The target is UPF0235 protein EGM51_01790, from the PVC group.

Target sequence: MPWFEDRGDHLVLNVRVVPRASRDEIAGRMGDALKVRIQAPPVDGKANAYLIKFLSKHWKIPKNSIEILSGETGRNKRLRLSNPTEKIRKELLSFGDE

Starting minibinder: SEAEKRKEKLIKIVVGAFRDFAKDIQKDKGVKVPKEVIDRMVRRLREKGRKVNPELSEDEILDLLEDIADEYQMELEAEVKRLQQ

Computed backbone of the complex, before any changes:
């Protein structure tokens, strides 16, 4: 399965979250997902809110443009990004195909 | 050497974060993992961390240490799930 799909007006993206990291960062592609390190504890509500806030700041898009489609409990999440910019598309493609 | 001391300091930081992760997940899931299991994971994390080239930059060392710690986080998550059954 592709780690992200571009549907034009939105993207669907697989993310693998690493909580309790020493820094917040997008750590590149790992298999079928984008690995994202966050400093937040592995408590699902706090980790989810922190993840959305971090990605919102990183990509400079509103928090409400980022929706968790699945994986609210767990490190493997599927996200929807509404109205993605070309900068976001280019960044994701830079991590390689598949 | 000074490079080895710097690497060891970074290992301590990553190990500390792993122990915090272990405390958080046990509390969140209502599960106690035997102390010797966690201590074994920490020992292995340190051993792999000590194999990292100390002459690399701090960012490179941390990136490698974080990748190692991620593997042990997954192993601990698997153990927690097993104990919930």
């Amino acid at each position: 399965m592709p780690w992200f799909e571009d549907r034009g007006d939105h993207l669907v993206l697989n993310v693998r979250v690493v909580p309790r990291a020493s820094r917040d960062e997008i750590a590149g592609r790992m298999g079928d997902a984008l690995k994202v390190r966050i400093q937040a504890p592995p408590v699902d509500g706090k980790a989810n809110a922190y993840l959305i806030k971090f990605l919102s700041k990183h990509w400079k898009i509103p928090k409400n443009s980022i929706e968790i489609l699945s994986g609210e409990t767990g490190r493997n999440k599927r996200l929807r990004l509404s109205n993605p910019t070309e900068k976001i598309r280019k960044e994701l493609l830079s991590f390689g195909d598949e | 050497s000074e490079a080895e001391k710097r690497k060891e300091k970074l290992i301590k930081i990553v190990v500390g974060a792993f122990r915090d992760f272990a405390k958080d997940i046990q509390k969140d899931k209502g599960v106690k993992v035997p102390k010797e299991v966690i201590d074994r994971m920490v020992r292995r994390l340190r051993e792999k961390g000590r194999k990292v080239n100390p002459e690399l930059s701090e960012d490179e060392i941390l990136d490698l240490l974080e990748d190692i710690a991620d593997e042990y986080q997954m192993e601990l998550e698997a153990e927690v799930k097993r104990l919930q059954q």

All structures and binding outcomes here are computational predictions, not measurements.

## Trial 1: E66D

E66D is expected to reduce affinity sharply. The binder's Glu66, on helix 3, rests against target Ala21 and Arg37 and hydrogen-bonds to Ser22, including its backbone. Aspartate keeps the charge but is one methylene shorter. Reach may matter in this background, though the variant has no reliable pose to confirm it.

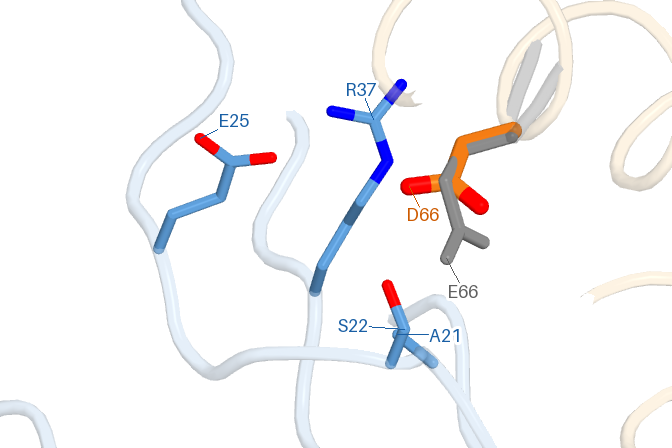
E66D overlaid on the parent's pose, with the old side chain gray, the new one orange, and target Ala21, Ser22, Glu25 and Arg37 blue. Only one of the repeated predictions is pictured each time, with dashes for its possible hydrogen bonds; only those that persist from model to model count as bonds in the text.

## Trial 2: I13K

With I13K, predicted binding is improved. Ile13 on binder helix 1 has no consistent partner, whereas lysine reaches target Ser22. A longer, flexible side chain with a polar tip probably suits this loop better. The variant becomes the parent sequence.

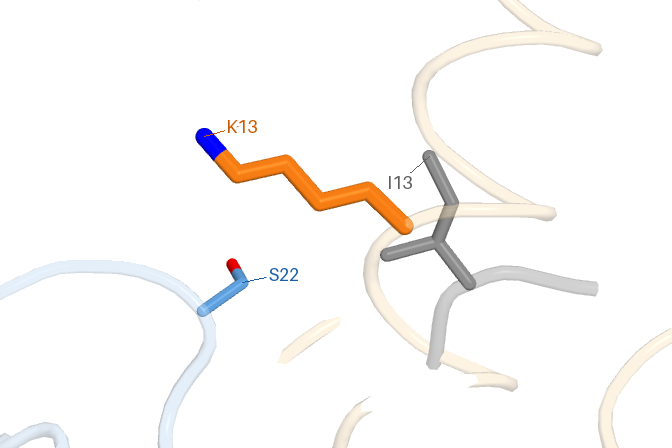
I13K beside target Ser22.

## Trial 3: K13N+V14T

The modelled interface deteriorates badly with K13N+V14T. In the parent, binder Lys13 lies against target Ser22 and Val14 grazes it; the variant cannot be placed confidently. Asparagine may be too short, and both new residues are poor helix formers, but their effects cannot be separated.

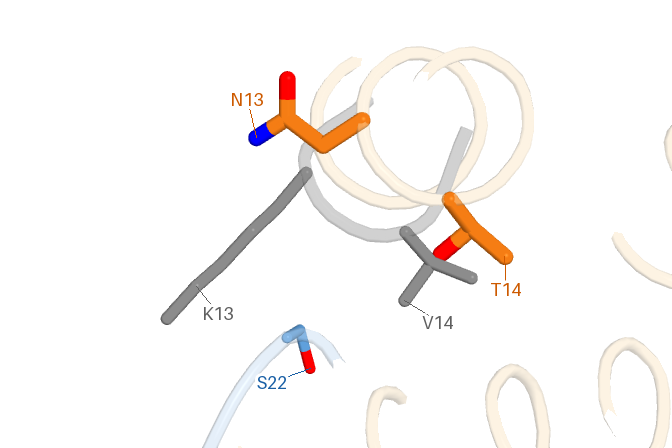
K13N+V14T near target Ser22.

## Trial 4: D24Y+E66S

D24Y+E66S greatly reduces predicted binding, leaving no dependable pose. Binder Asp24, on helix 1, normally forms a salt bridge with target Arg20 and touches Pro42, while binder Glu66 engages target Ala21, Ser22 and Arg37. Removing two carboxylates from beside an arginine-rich surface is a plausible cause, though either substitution could dominate.

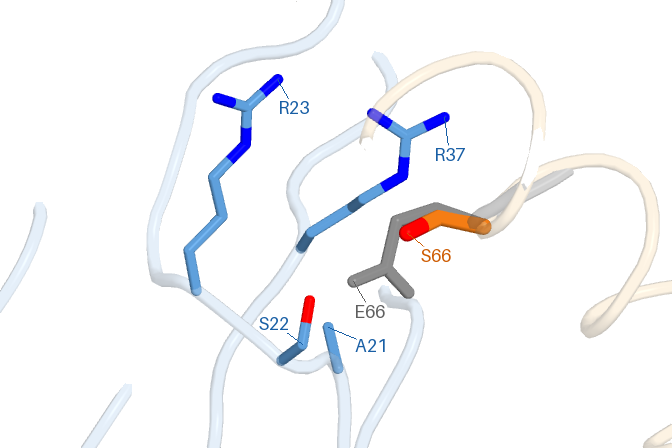
E66S superimposed on the parent's pose, with target Ala21, Ser22, Arg23 and Arg37.

## Trial 5: D28M+E66D

D28M+E66D is expected to enhance affinity. On binder helix 1, Asp28 only brushes target Pro42 and Val43, while methionine settles against both, a sensible match for a nonpolar patch. Binder Asp66 keeps the glutamate's contacts despite lying near the like charge of target Glu25, and binder Asp20 gains a salt bridge to target Arg20. This trial alone cannot apportion the credit, and both substitutions enter the parent sequence.

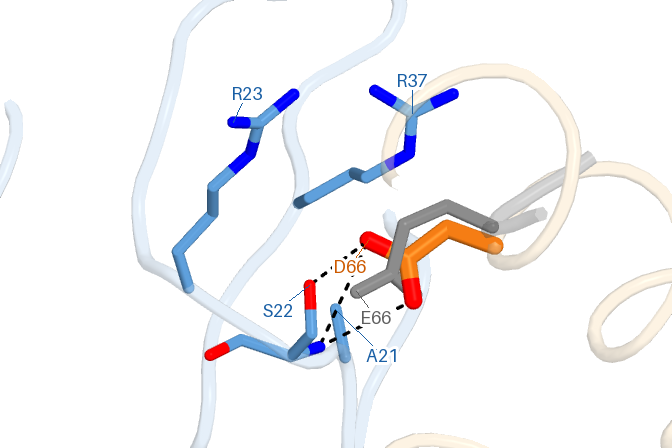
E66D among target Ala21, Ser22, Arg23 and Arg37.

## Trial 6: D63W

Predicted binding is much reduced by D63W. Asp63, on binder helix 3, makes a salt bridge and a backbone hydrogen bond to target Arg37. Tryptophan keeps the backbone bond and leans on the arginine, but gives up the charge pair. Neither removing an acid near target Glu25 nor a new bridge from binder Asp70 to target Lys35 appears to compensate.

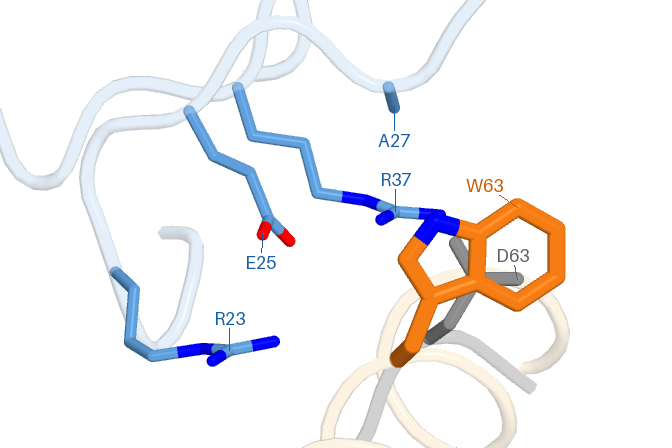
D63W with target Arg23, Glu25, Ala27 and Arg37.

## Trial 7: L62Y+D70W

L62Y+D70W makes the modelled interface deteriorate severely. On binder helix 3, Leu62 sits at the edge of target Ser22 and Arg23, and Asp70 pairs with target Arg16 and Arg75 while touching Val18. With two aromatics there, no convincing pose emerges. Added bulk, lost charge or both could be responsible.

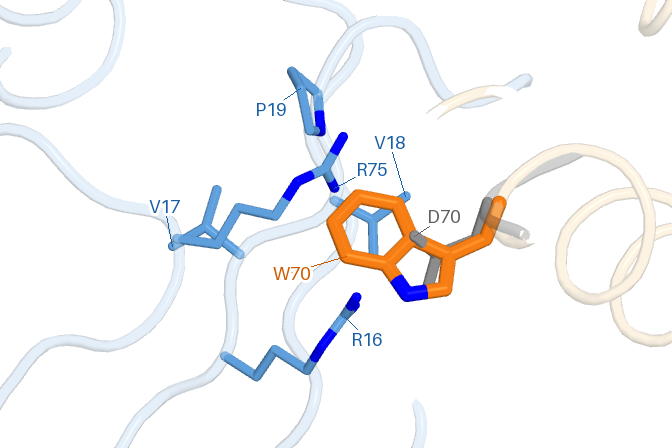
D70W placed on the parent's pose, near target Arg16, Val18 and Arg75.

## Trial 8: A17F

A17F is expected to reduce affinity substantially. Ala17, on binder helix 1, only just meets target Arg20, and the phenylalanine variant has no reliable placement. The small side chain may be what lets the helix sit close to this loop.

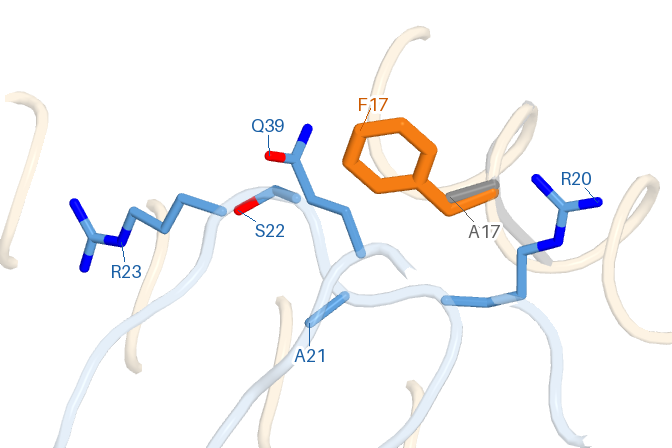
A17F overlaid on the parent's pose, facing target Arg20, Ala21, Ser22, Arg23 and Gln39.

## Trial 9: D66E

The reversion D66E reduces predicted binding. Both binder residues contact target Ala21, Ser22 and Arg37, and glutamate even avoids the close approach to Glu25, so the contacts do not explain the result. Aspartate is preferred here and stays. Since trial 1 gives the opposite order, the preference seems to depend on binder Lys13, Met28 or both.

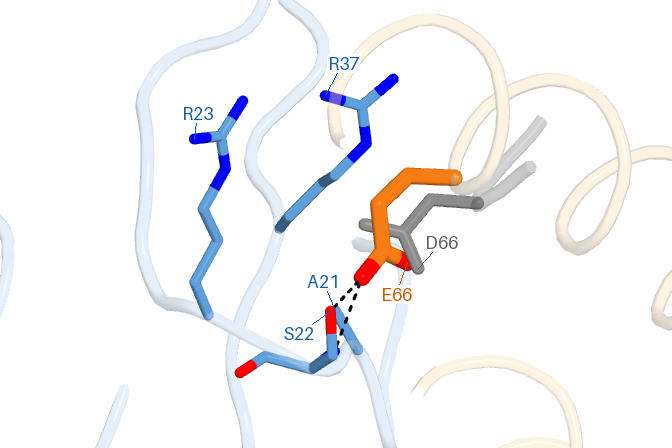
D66E beside target Ala21, Ser22, Arg23 and Arg37.

## Trial 10: D24A

With D24A, predicted binding falls steeply. Alanine cannot reproduce binder Asp24's salt bridge to target Arg20 and offers less surface to Pro42, and the pose becomes uncertain. As a single substitution, this shows more directly than trial 4 that the position matters.

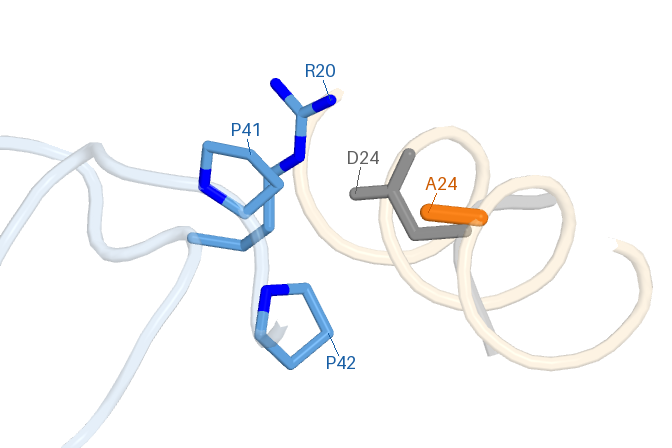
D24A on the parent's pose, with target Arg20, Pro41 and Pro42.

## Trial 11: D70E

The modelled interface improves with D70E. Binder Asp70 bridges target Arg16 and Arg75; glutamate bridges Arg16 and Lys35 instead, still touching Val18. Elsewhere, binder Asp59 gains packing against target Arg23. The extra methylene may position the charge better among these basic residues. Glu70 joins the parent sequence.

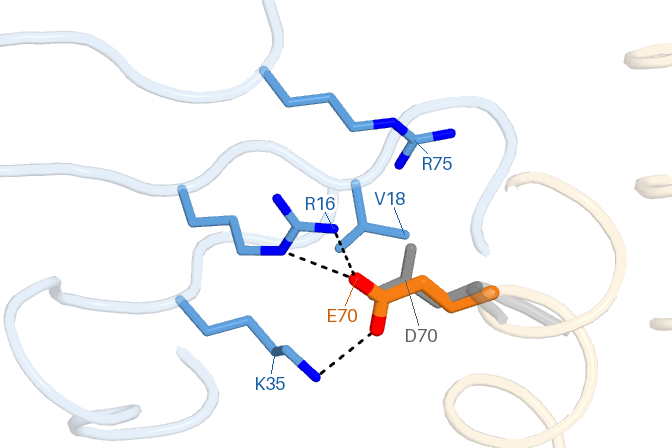
D70E among target Arg16, Val18, Lys35 and Arg75.

## Trial 12: Q73I

Q73I is expected to reduce affinity greatly. Gln73, on binder helix 3, hydrogen-bonds to target Arg75 and the backbone of Pro19. Isoleucine's side chain can make neither bond, which probably explains why no trustworthy pose results.

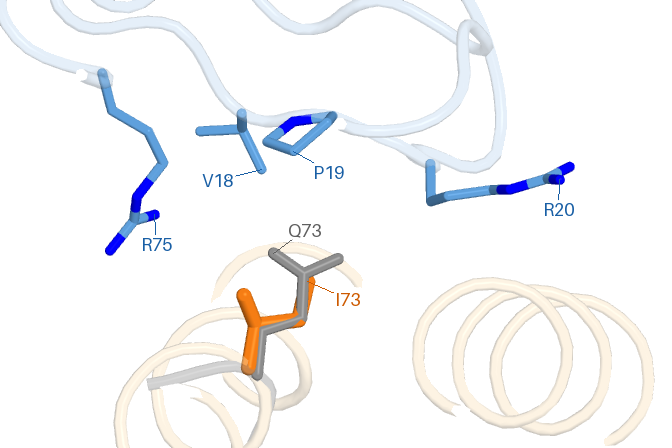
Q73I near target Val18, Pro19, Arg20 and Arg75.

## Trial 13: D67E+E77M

Under D67E+E77M, the modelled interface deteriorates markedly. On binder helix 3, Asp67 forms salt bridges with target Lys35 and Arg37, which glutamate merely skims. Binder Glu77 pairs with target Arg75, while methionine finds no stable partner. Binder Asp63 also loses its backbone bond to target Arg37, although binder Ile25 now meets target Pro42. The lost charge pairs are the likely cost, but neither substitution is tested alone.

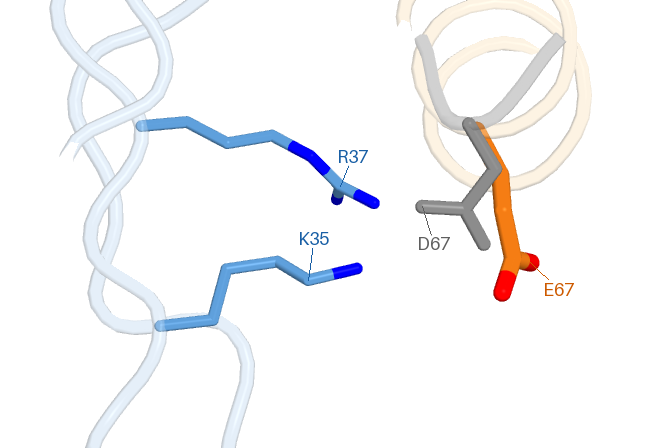
D67E with target Lys35 and Arg37.

## Trial 14: D63N

Predicted binding is essentially unchanged by D63N. Binder Asn63 keeps the backbone bond to target Arg37 and replaces the salt bridge with a hydrogen bond. It also removes the repulsion from target Glu25, so the effects may cancel. The parent sequence retains aspartate.

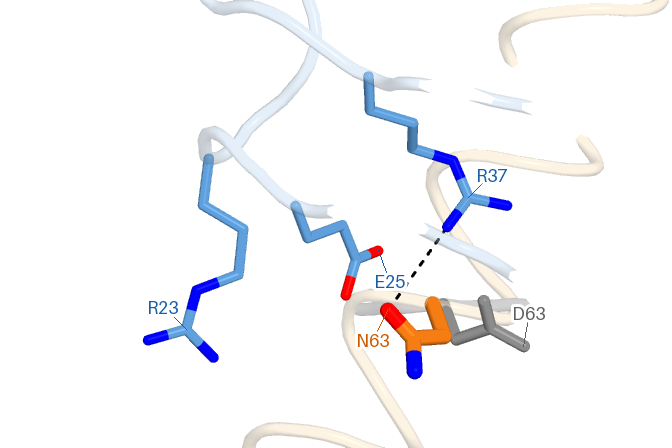
D63N beside target Arg23, Glu25 and Arg37.

## Trial 15: Q73R

Q73R strongly reduces predicted binding and leaves the placement unresolved. Binder Gln73 can both donate a hydrogen bond to the target's Pro19 backbone and accept one from Arg75. Arginine's side chain only donates, and its positive charge is probably unwelcome beside target Arg75.

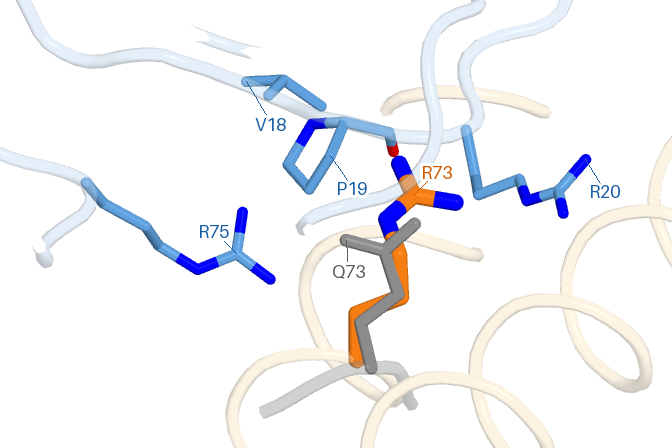
Q73R with target Val18, Pro19, Arg20 and Arg75.

## Trial 16: L62Y

On its own, L62Y is expected to reduce affinity sharply. Binder Leu62 rests on target Arg23 in the current parent. Tyrosine instead contacts target Val18 and hydrogen-bonds to the backbone of Pro19 and Arg20, but with the binder in a different pose. This suggests that the ring does not fit the original arrangement.

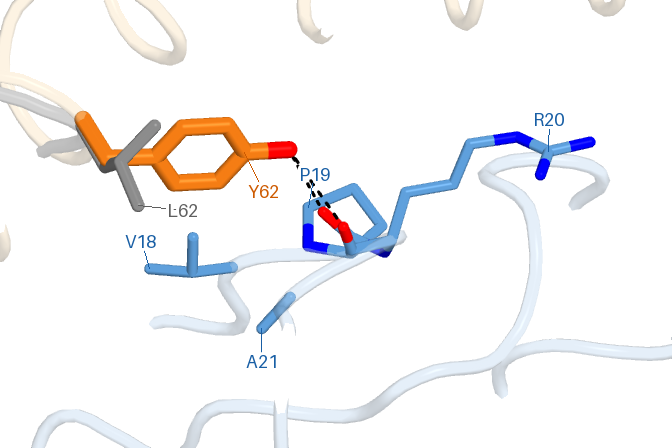
L62Y with the parent binder overlaid on the new pose, near target Val18, Pro19, Arg20 and Ala21.

## Trial 17: E70F

E70F causes a large deterioration in the modelled interface. Binder Phe70 touches target Arg16, Val18, Met30 and Arg75, but forfeits glutamate's salt bridges to Arg16 and Lys35. Broader packing is apparently no substitute for negative charge at this basic patch.

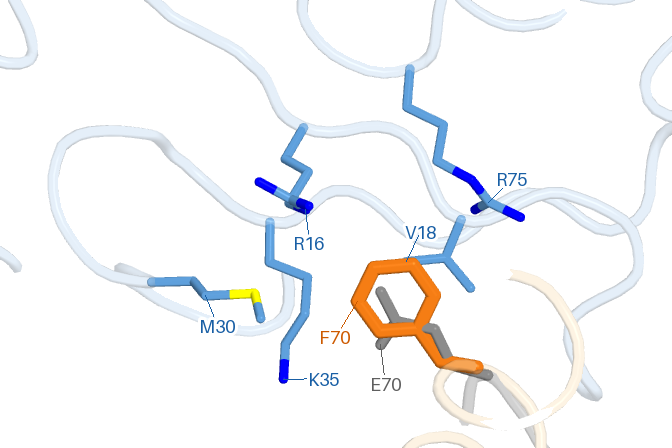
E70F among target Arg16, Val18, Met30, Lys35 and Arg75.

## Trial 18: D63E

Predicted binding is reduced with D63E. Binder Glu63 keeps the backbone bond to target Arg37 and no longer crowds Glu25, but loses the salt bridge. Unlike asparagine, it adds no replacement hydrogen bond, suggesting that length matters more than charge here.

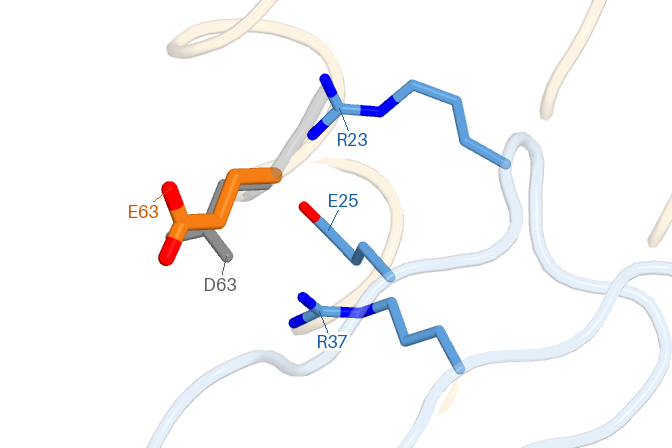
D63E near target Arg23, Glu25 and Arg37.

## The best design and what the target wants

The best design is that of trial 11, carrying I13K+D28M+E66D+D70E. Its interface is modelled with confidence, and predicted binding is greatly improved over the start.

Final sequence: SEAEKRKEKLIKKVVGAFRDFAKDIQKMKGVKVPKEVIDRMVRRLREKGRKVNPELSEDEILDLLDDIAEEYQMELEAEVKRLQQ

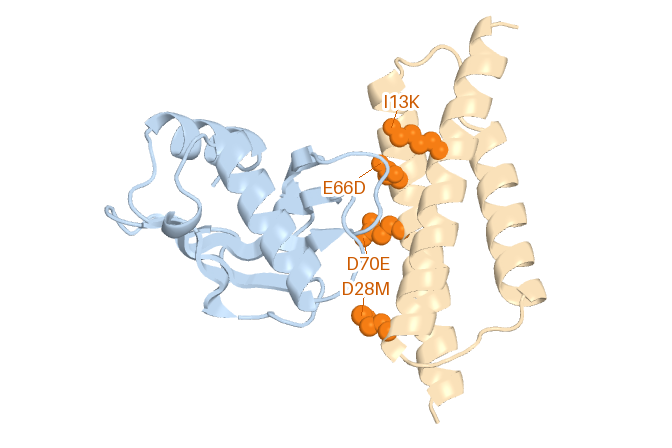
The final complex, with the target pale blue, the binder pale orange and side chains that differ from the start as orange spheres.

The predictions favor an acidic face on binder helix 3, matched to the target's basic residues: Asp59 to Arg23, Asp63 to Arg37, Asp67 to Lys35 and Arg37, Glu70 to Arg16 and Lys35, and Glu77 to Arg75. Length counts too. Binder position 70 does best with glutamate, 63 with aspartate or asparagine, and 66 with aspartate once Lys13 and Met28 are present. Position 73 favors glutamine, whose amide links the target's Pro19 backbone and Arg75.

On helix 1, the favored design sets Lys13 against target Ser22, and Asp20 and Asp24 against target Arg20. Binder Phe21 supplies nonpolar packing around target Pro19 and Pro42, and binder Met28 covers target Pro42 and Val43.

The predictions argue against large aromatics at binder positions 17, 62, 63 and 70, against removing the acid at 24, and against isoleucine or arginine at 73. Even swaps between aspartate and glutamate are worth checking in each new background.